# Nanobody replacements at the interface with an AlpA family phage regulatory protein

Target, an AlpA family phage regulatory protein from Mycobacteriaceae: MTTDLLRTKQVTLQTGIPEGTLRWWRHCNEGPPSFKLGKKTVVYPADKLALWIASNEAVSTKGAL

Starting nanobody, numbered sequentially along its chain: EVQLVESGGGVVQPGGSLRLSCAASGFTDSIIAMYWYRQAAGIERELIASIMLAGLRVYVDSVKGRFTISRDNSENTMYLQMNSLRAEDTGLYYCAAAASRGYGNLDNYWGQGTLVTVSS

Backbone model:
């Protein structure tokens, strides 16, 4: 199994979540899972990003019935 | 009001195909991702496929190569094409969407589900 690793700007391009929001979440130890690749490069595994988006409970709302 | 409405479920023989649809309406915020869960009896629901706003798709291994998620951005409709269906694919399939309200807030919405039964 392989998964794509996304840079912060790529997460923004894919989801529309602003880069500033992603950086703030990292500062707060929140948001999609990420890790450093090498010394400076923060990457987000795409499969973990998808799981995080799907399990986010910031406001839980049922859209039907 | 926000709605997610699934359709396309039914009874199919092993090896068959179904196409599920999910129509999203009533959203005033950007939908950042849409996805499908599956729940079989006695098992926790499982995220099986996701599609992000710009089209990145993510699948679990058990459905890779058999299922294809797609999205019609002009109609806010998501599809799941399910091919080579197996008995273990039987379950209730939920459509879901995540929307951003800004300021780090995400809202998740779920539909009621559509039943897929794979049996001879």
């Amino acid at each position: 199994m392989t998964t794509d690793l996304l840079r912060t700007k790529q997460v923004t391009l894919q989801t529309g979540i602003p880069e500033g929001t992603l950086r703030w979440w990292r500062h707060c130890n929140e948001g999609p899972p990420s890790f450093k690749l090498g010394k400076k490069t923060v990457v987000y595994p795409a499969d973990k990003l998808a799981l995080w988006i799907a399990s986010n409970e910031a406001v839980s709302t049922k859209g039907a019935l | 009001e926000v709605q997610l409405v699934e359709s396309g479920g039914g009874v199919v023989q092993p090896g068959g195909s179904l196409r599920l649809s999910c129509a999203a309406s009533g959203f005033t915020d950007s939908i950042i991702a849409m996805y499908w869960y599956r729940q079989a009896a006695g098992i926790e629901r499982e995220l099986i496929a996701s599609i992000m706003l710009a089209g990145l798709r993510v699948y679990v291994d058990s459905v890779k190569g058999r299922f294809t998620i797609s999205r019609d951005n002009s109609e806010n409709t998501m599809y799941l094409q399910m091919n080579s269906l197996r008995a273990e694919d039987t379950g209730l399939y939920y459509c879901a969407a995540a929307a951003s309200r800004g300021y780090g807030n995400l809202d998740n919405y779920w539909g009621q589900g559509t039943l897929v039964t794979v049996s001879s």

All structures and outcomes here are computed predictions, untested by experiment.

## 1. Mutant M52W, G55N, L56T, Y109H

Together, M52W, G55N, L56T and Y109H are predicted to impair binding severely. In the starting design, binder M52 rests against target Q14, L49 and A50, and binder L56 against target Q14. Tryptophan may be too large here, but the mutant has no reliable placement to show which replacement is responsible.

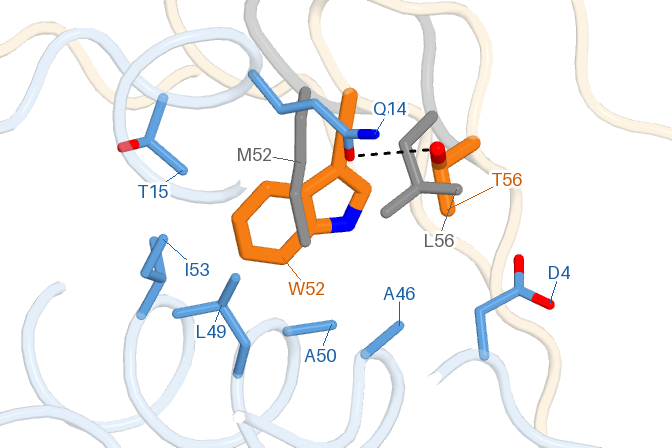
M52W and L56T near target Q14, L49 and A50, with old side chains gray, new ones orange and target residues blue. These views use one predicted model apiece and draw its polar contacts as dashes; a bond that most other predictions lack is treated as absent in the text.

## 2. Mutant S50R, G104K, D107N, Y109R

With S50R, G104K, D107N and Y109R, computed binding goes down sharply from the start. Binder Y109 originally contacts target G63, while the other positions only graze the target. The added positive charge may be unwelcome, though the new contacts are too uncertain to tell.

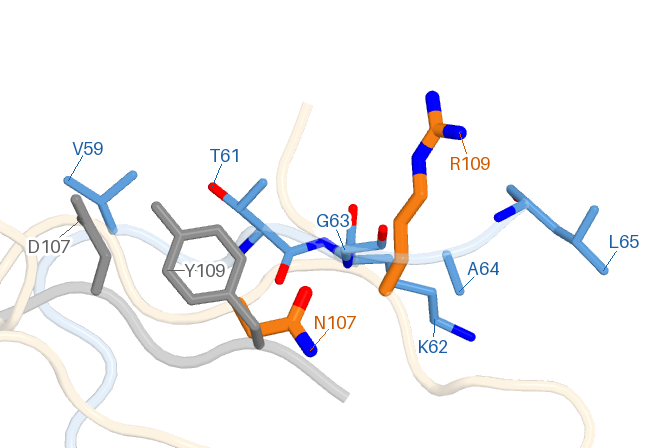
D107N and Y109R, overlaid on the starting pose, near target V59 and G63.

## 3. Mutant I32F

I32F ranks lower than the starting design. The CDR1 isoleucine nestles among target T15, I17 and I53, whereas phenylalanine yields no dependable binding geometry. Both are hydrophobic, so size or shape probably makes the difference.

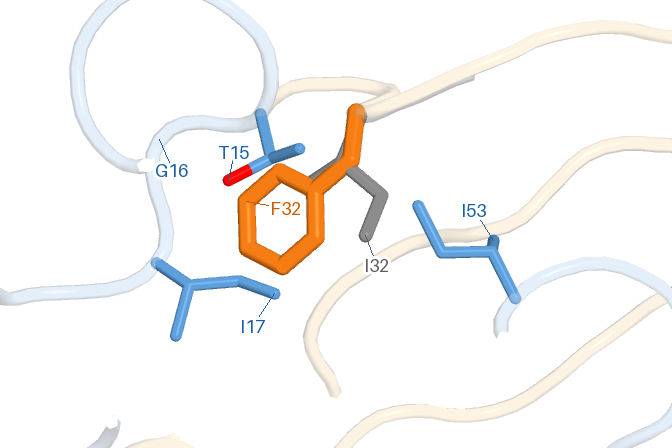
I32F beside target T15, I17 and I53.

## 4. Mutant Y35R, S50Y, G55L, L106N

The mutant carrying Y35R, S50Y, G55L and L106N is predicted to bind far worse than the start. Binder Y35 originally covers target I53 and A54, and binder L106 meets target W52 and N56. Polar replacements plausibly suit this largely nonpolar surface poorly, although the mutant cannot be placed with confidence.

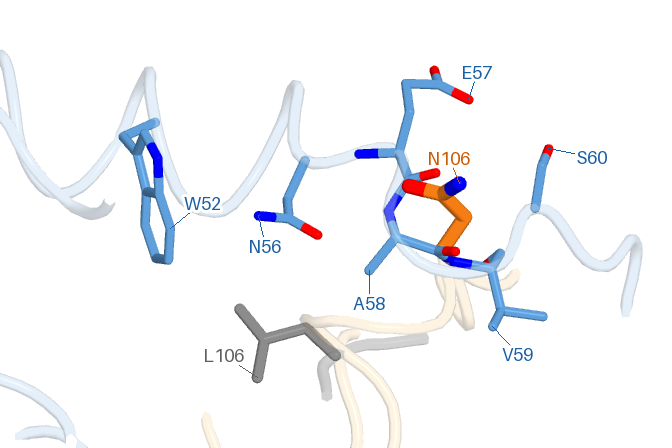
L106N, overlaid on the starting pose, near target W52 and N56.

## 5. Mutant A33M

A33M is predicted to improve binding and becomes the current lead. Alanine at this CDR1 position scarcely reaches target I53, while methionine lies along target A50, I53 and A54. The longer, flexible side chain appears to fill a nonpolar gap against the helix, outweighing lost contacts such as that of binder L47 with target A54.

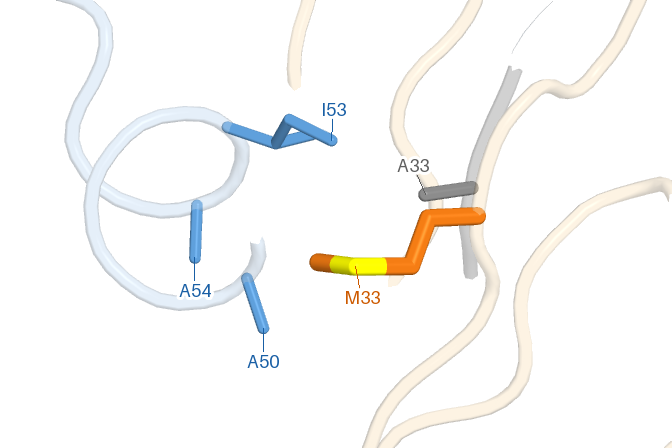
A33M beside target A50, I53 and A54.

## 6. Mutant L56V, L106I, N108P

Adding L56V, L106I and N108P makes computed binding go down. Binder V56 keeps its backbone hydrogen bond to target Q14 but loses target L6, and binder I106 keeps target W52 but loses target I53. Proline, which cannot donate a hydrogen bond, trades the bond from binder N108 to the target I53 backbone for contact with target E57. Any of these losses could contribute.

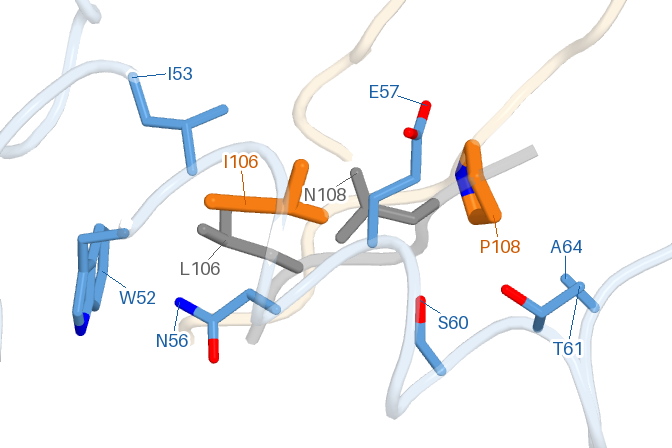
N108P and L106I near target W52, I53 and E57.

## 7. Mutant N108H

N108H ranks about level with the current lead and is not adopted. Like asparagine, histidine at this CDR3 position hydrogen-bonds to the target I53 backbone and touches target A54, suggesting that either can fill the role.

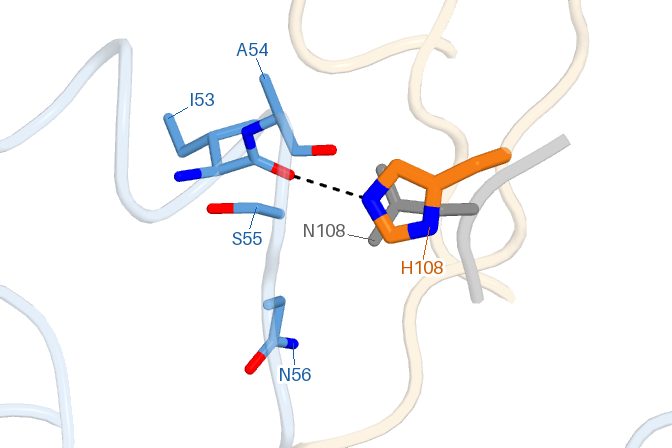
N108H beside target I53 and A54.

## 8. Mutant M52F, L53R, N108H

The combination of M52F, L53R and N108H ranks higher and becomes the current lead. In a shifted pose, binder F52 retains methionine's contacts with target Q14, L49 and A50 and adds target T15 and I53. Binder R53 preserves leucine's backbone pairing with target Q14, and binder H108 keeps asparagine's contacts. The ring's broader packing is a plausible cause, but M52F is not tested alone.

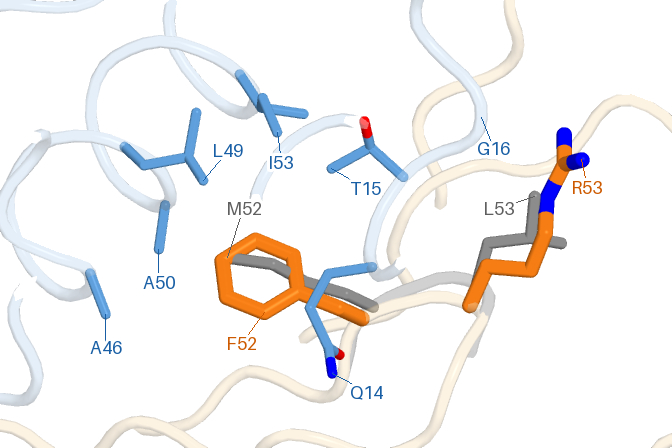
M52F and L53R near target Q14, T15, L49 and I53.

## 9. Mutant M33A, R53L, A54G

M33A, R53L and A54G are jointly predicted to impair binding. Binder A33 gives up methionine's packing on target A50, I53 and A54. In CDR2, L53 and G54 still pair with the target Q14 backbone but lose packing against target T15 and Q14, respectively. The sparser interface may explain the decline.

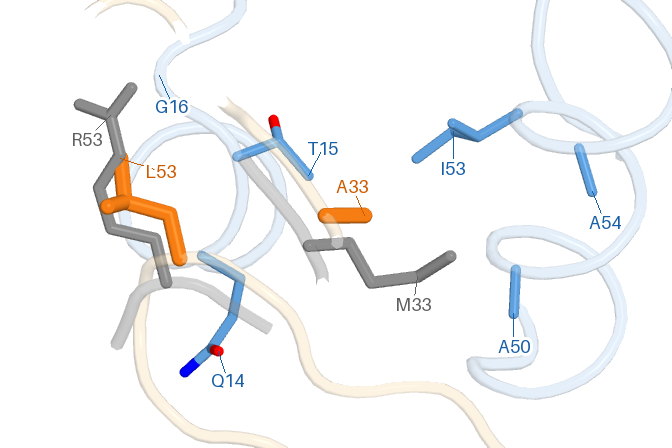
R53L and M33A near target Q14, T15 and I53.

## 10. Mutant M33A, R53K, V58L

With M33A, R53K and V58L, the nanobody is predicted to bind worse. Binder K53 reproduces arginine's contacts, and binder L58 exchanges target D47 for M1. Binder Y35 gains hydrogen bonds to the target helix backbone, but these may not offset the missing methionine.

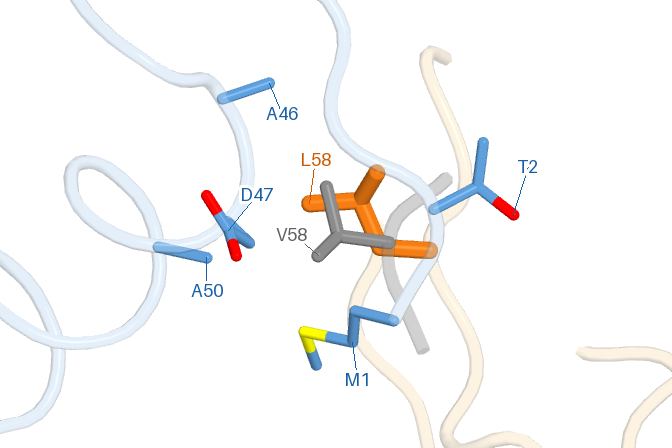
V58L near target M1, A46 and D47.

## 11. Mutant N105G

N105G leaves computed binding essentially unchanged and is not kept. This CDR3 asparagine has no consistent partner in the current lead, and glycine only brushes target T61, so little seems gained or lost.

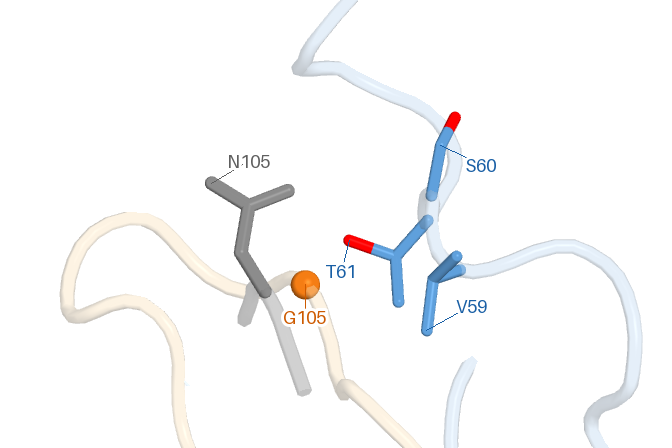
N105G near target V59, S60 and T61.

## 12. Mutant Y35L, L56P, G104I

Y35L, L56P and G104I together rank far lower. Lacking an amide hydrogen, binder P56 loses the backbone hydrogen bond to target Q14, along with close packing on target L6 and Q14. Binder L35 hardly reaches target A54, which tyrosine covers. A new contact between binder I104 and target W25 apparently cannot compensate.

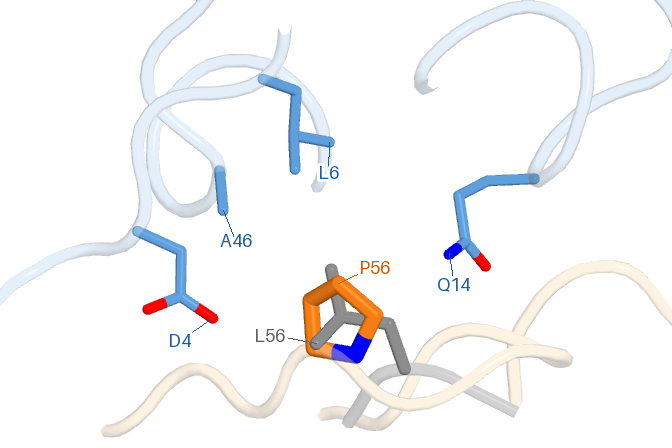
L56P near target L6 and Q14.

## 13. Mutant I32Y, M33A, A54T, H108N

Computed binding goes down steeply with I32Y, M33A, A54T and H108N. In the current lead, binder I32 and M33 both press against target I53. Enlarging one while shortening the other may spoil that fit, but no trustworthy arrangement emerges to confirm it.

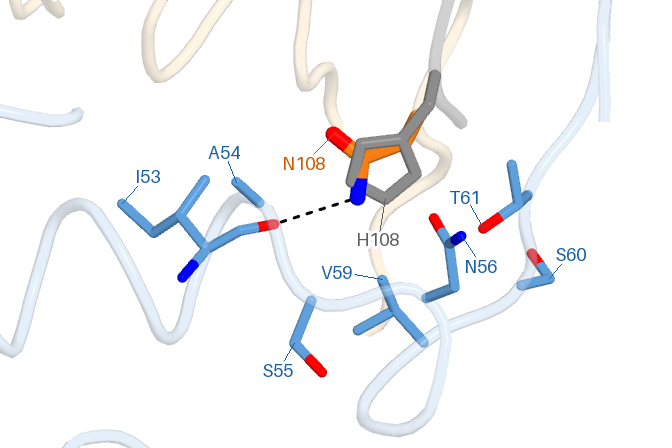
H108N near target I53, A54 and S55.

## 14. Mutant L106E

L106E alone is predicted to impair binding greatly. The CDR3 leucine lies against target W52 and I53, while glutamate leaves the complex poorly defined. Burying a carboxylate against these hydrophobic side chains is probably costly.

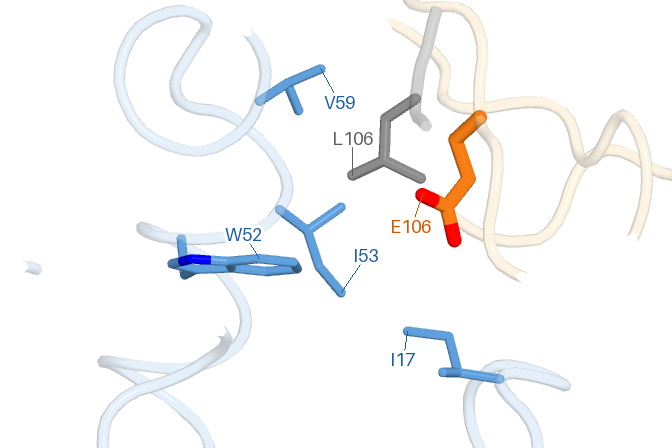
L106E, overlaid on the current lead's pose, near target W52 and I53.

## 15. Mutant I32Q

The I32Q mutant is predicted to bind far worse. Glutamine retains contact with target T15 but loses target I17 and I53, and the nanobody shifts. Taken with the aromatic replacements, this suggests that the site needs both nonpolar character and a compact shape.

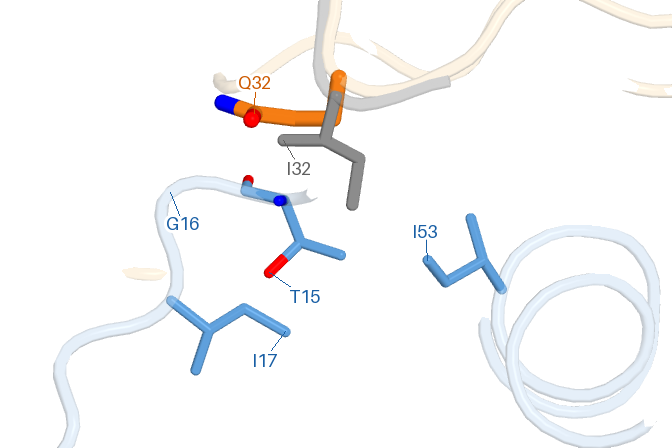
I32Q beside target T15, I17 and I53.

## 16. Mutant D29S, A54G, Y103F, D107G

With D29S, A54G, Y103F and D107G, computed binding goes up, and this mutant becomes the current lead. Binder G54 loses alanine's packing but keeps its backbone pairing with target Q14, to which binder G55 now also hydrogen-bonds. That bond appears in the lower-ranked mutant 9 too, and the other replaced positions have no persistent target contact before or after. The contacts therefore leave the gain unexplained.

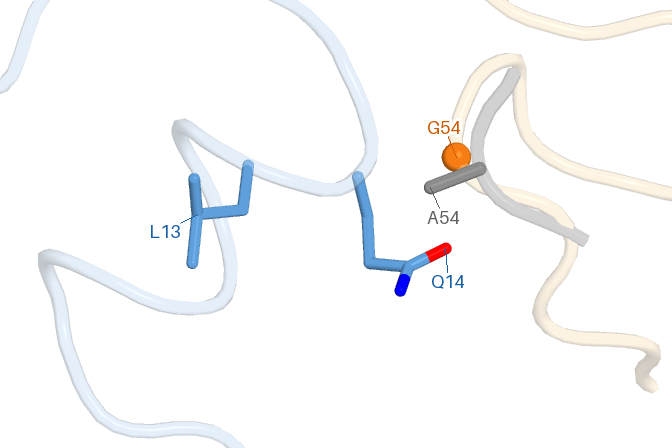
A54G beside target L13 and Q14.

## 17. Mutant M33A, F52M, H108N

Restoring starting residues through M33A, F52M and H108N ranks far lower. Binder A33 loses its hold on the target helix, binder M52 no longer reaches target T15 and I53, and binder N108 lacks histidine's hydrogen bond to the target S55 backbone. The pose shifts, plausibly because packing around target I53 thins.

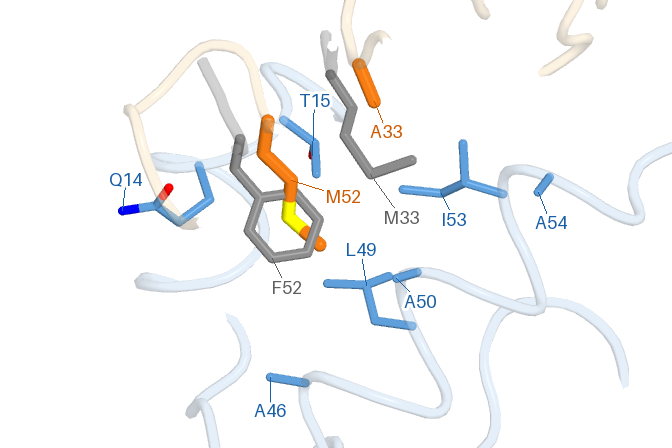
F52M and M33A near target T15, A50 and I53.

## Final design and interface preferences

The best design is mutant 16, which carries D29S, A33M, M52F, L53R, A54G, Y103F, D107G and N108H. It is predicted to bind far better than the start, with a confidently modelled interface.

Final sequence: EVQLVESGGGVVQPGGSLRLSCAASGFTSSIIMMYWYRQAAGIERELIASIFRGGLRVYVDSVKGRFTISRDNSENTMYLQMNSLRAEDTGLYYCAAAASRGFGNLGHYWGQGTLVTVSS

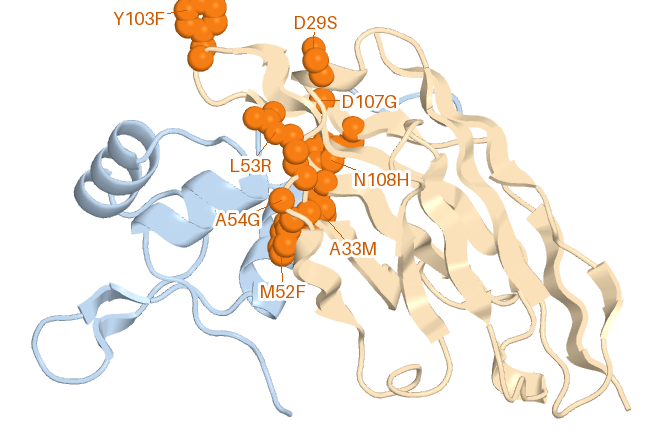
The final complex, with the target pale blue, the binder pale orange and side chains that differ from the start as orange spheres.

The predictions favor close nonpolar packing around target T15, L49, A50, I53 and A54. On the binder, this means compact isoleucine at 32, long methionine at 33 and leucine at 106, each supported by a single replacement. Phenylalanine at 52 and tyrosine at 35 also appear suitable, on evidence from combined mutants only.

They also favor hydrogen bonds beside this patch. The backbone of binder residues 53 to 56 engages target Q14, binder Y37 bonds to the target A54 backbone, and histidine or asparagine at binder 108 bonds to the target I53 backbone.

On the binder, the predictions argue against aromatic or polar residues at 32, alanine at 33 and negative charge at 106. Less directly, they disfavor proline at 56 or 108, where it removes hydrogen bonds to the target.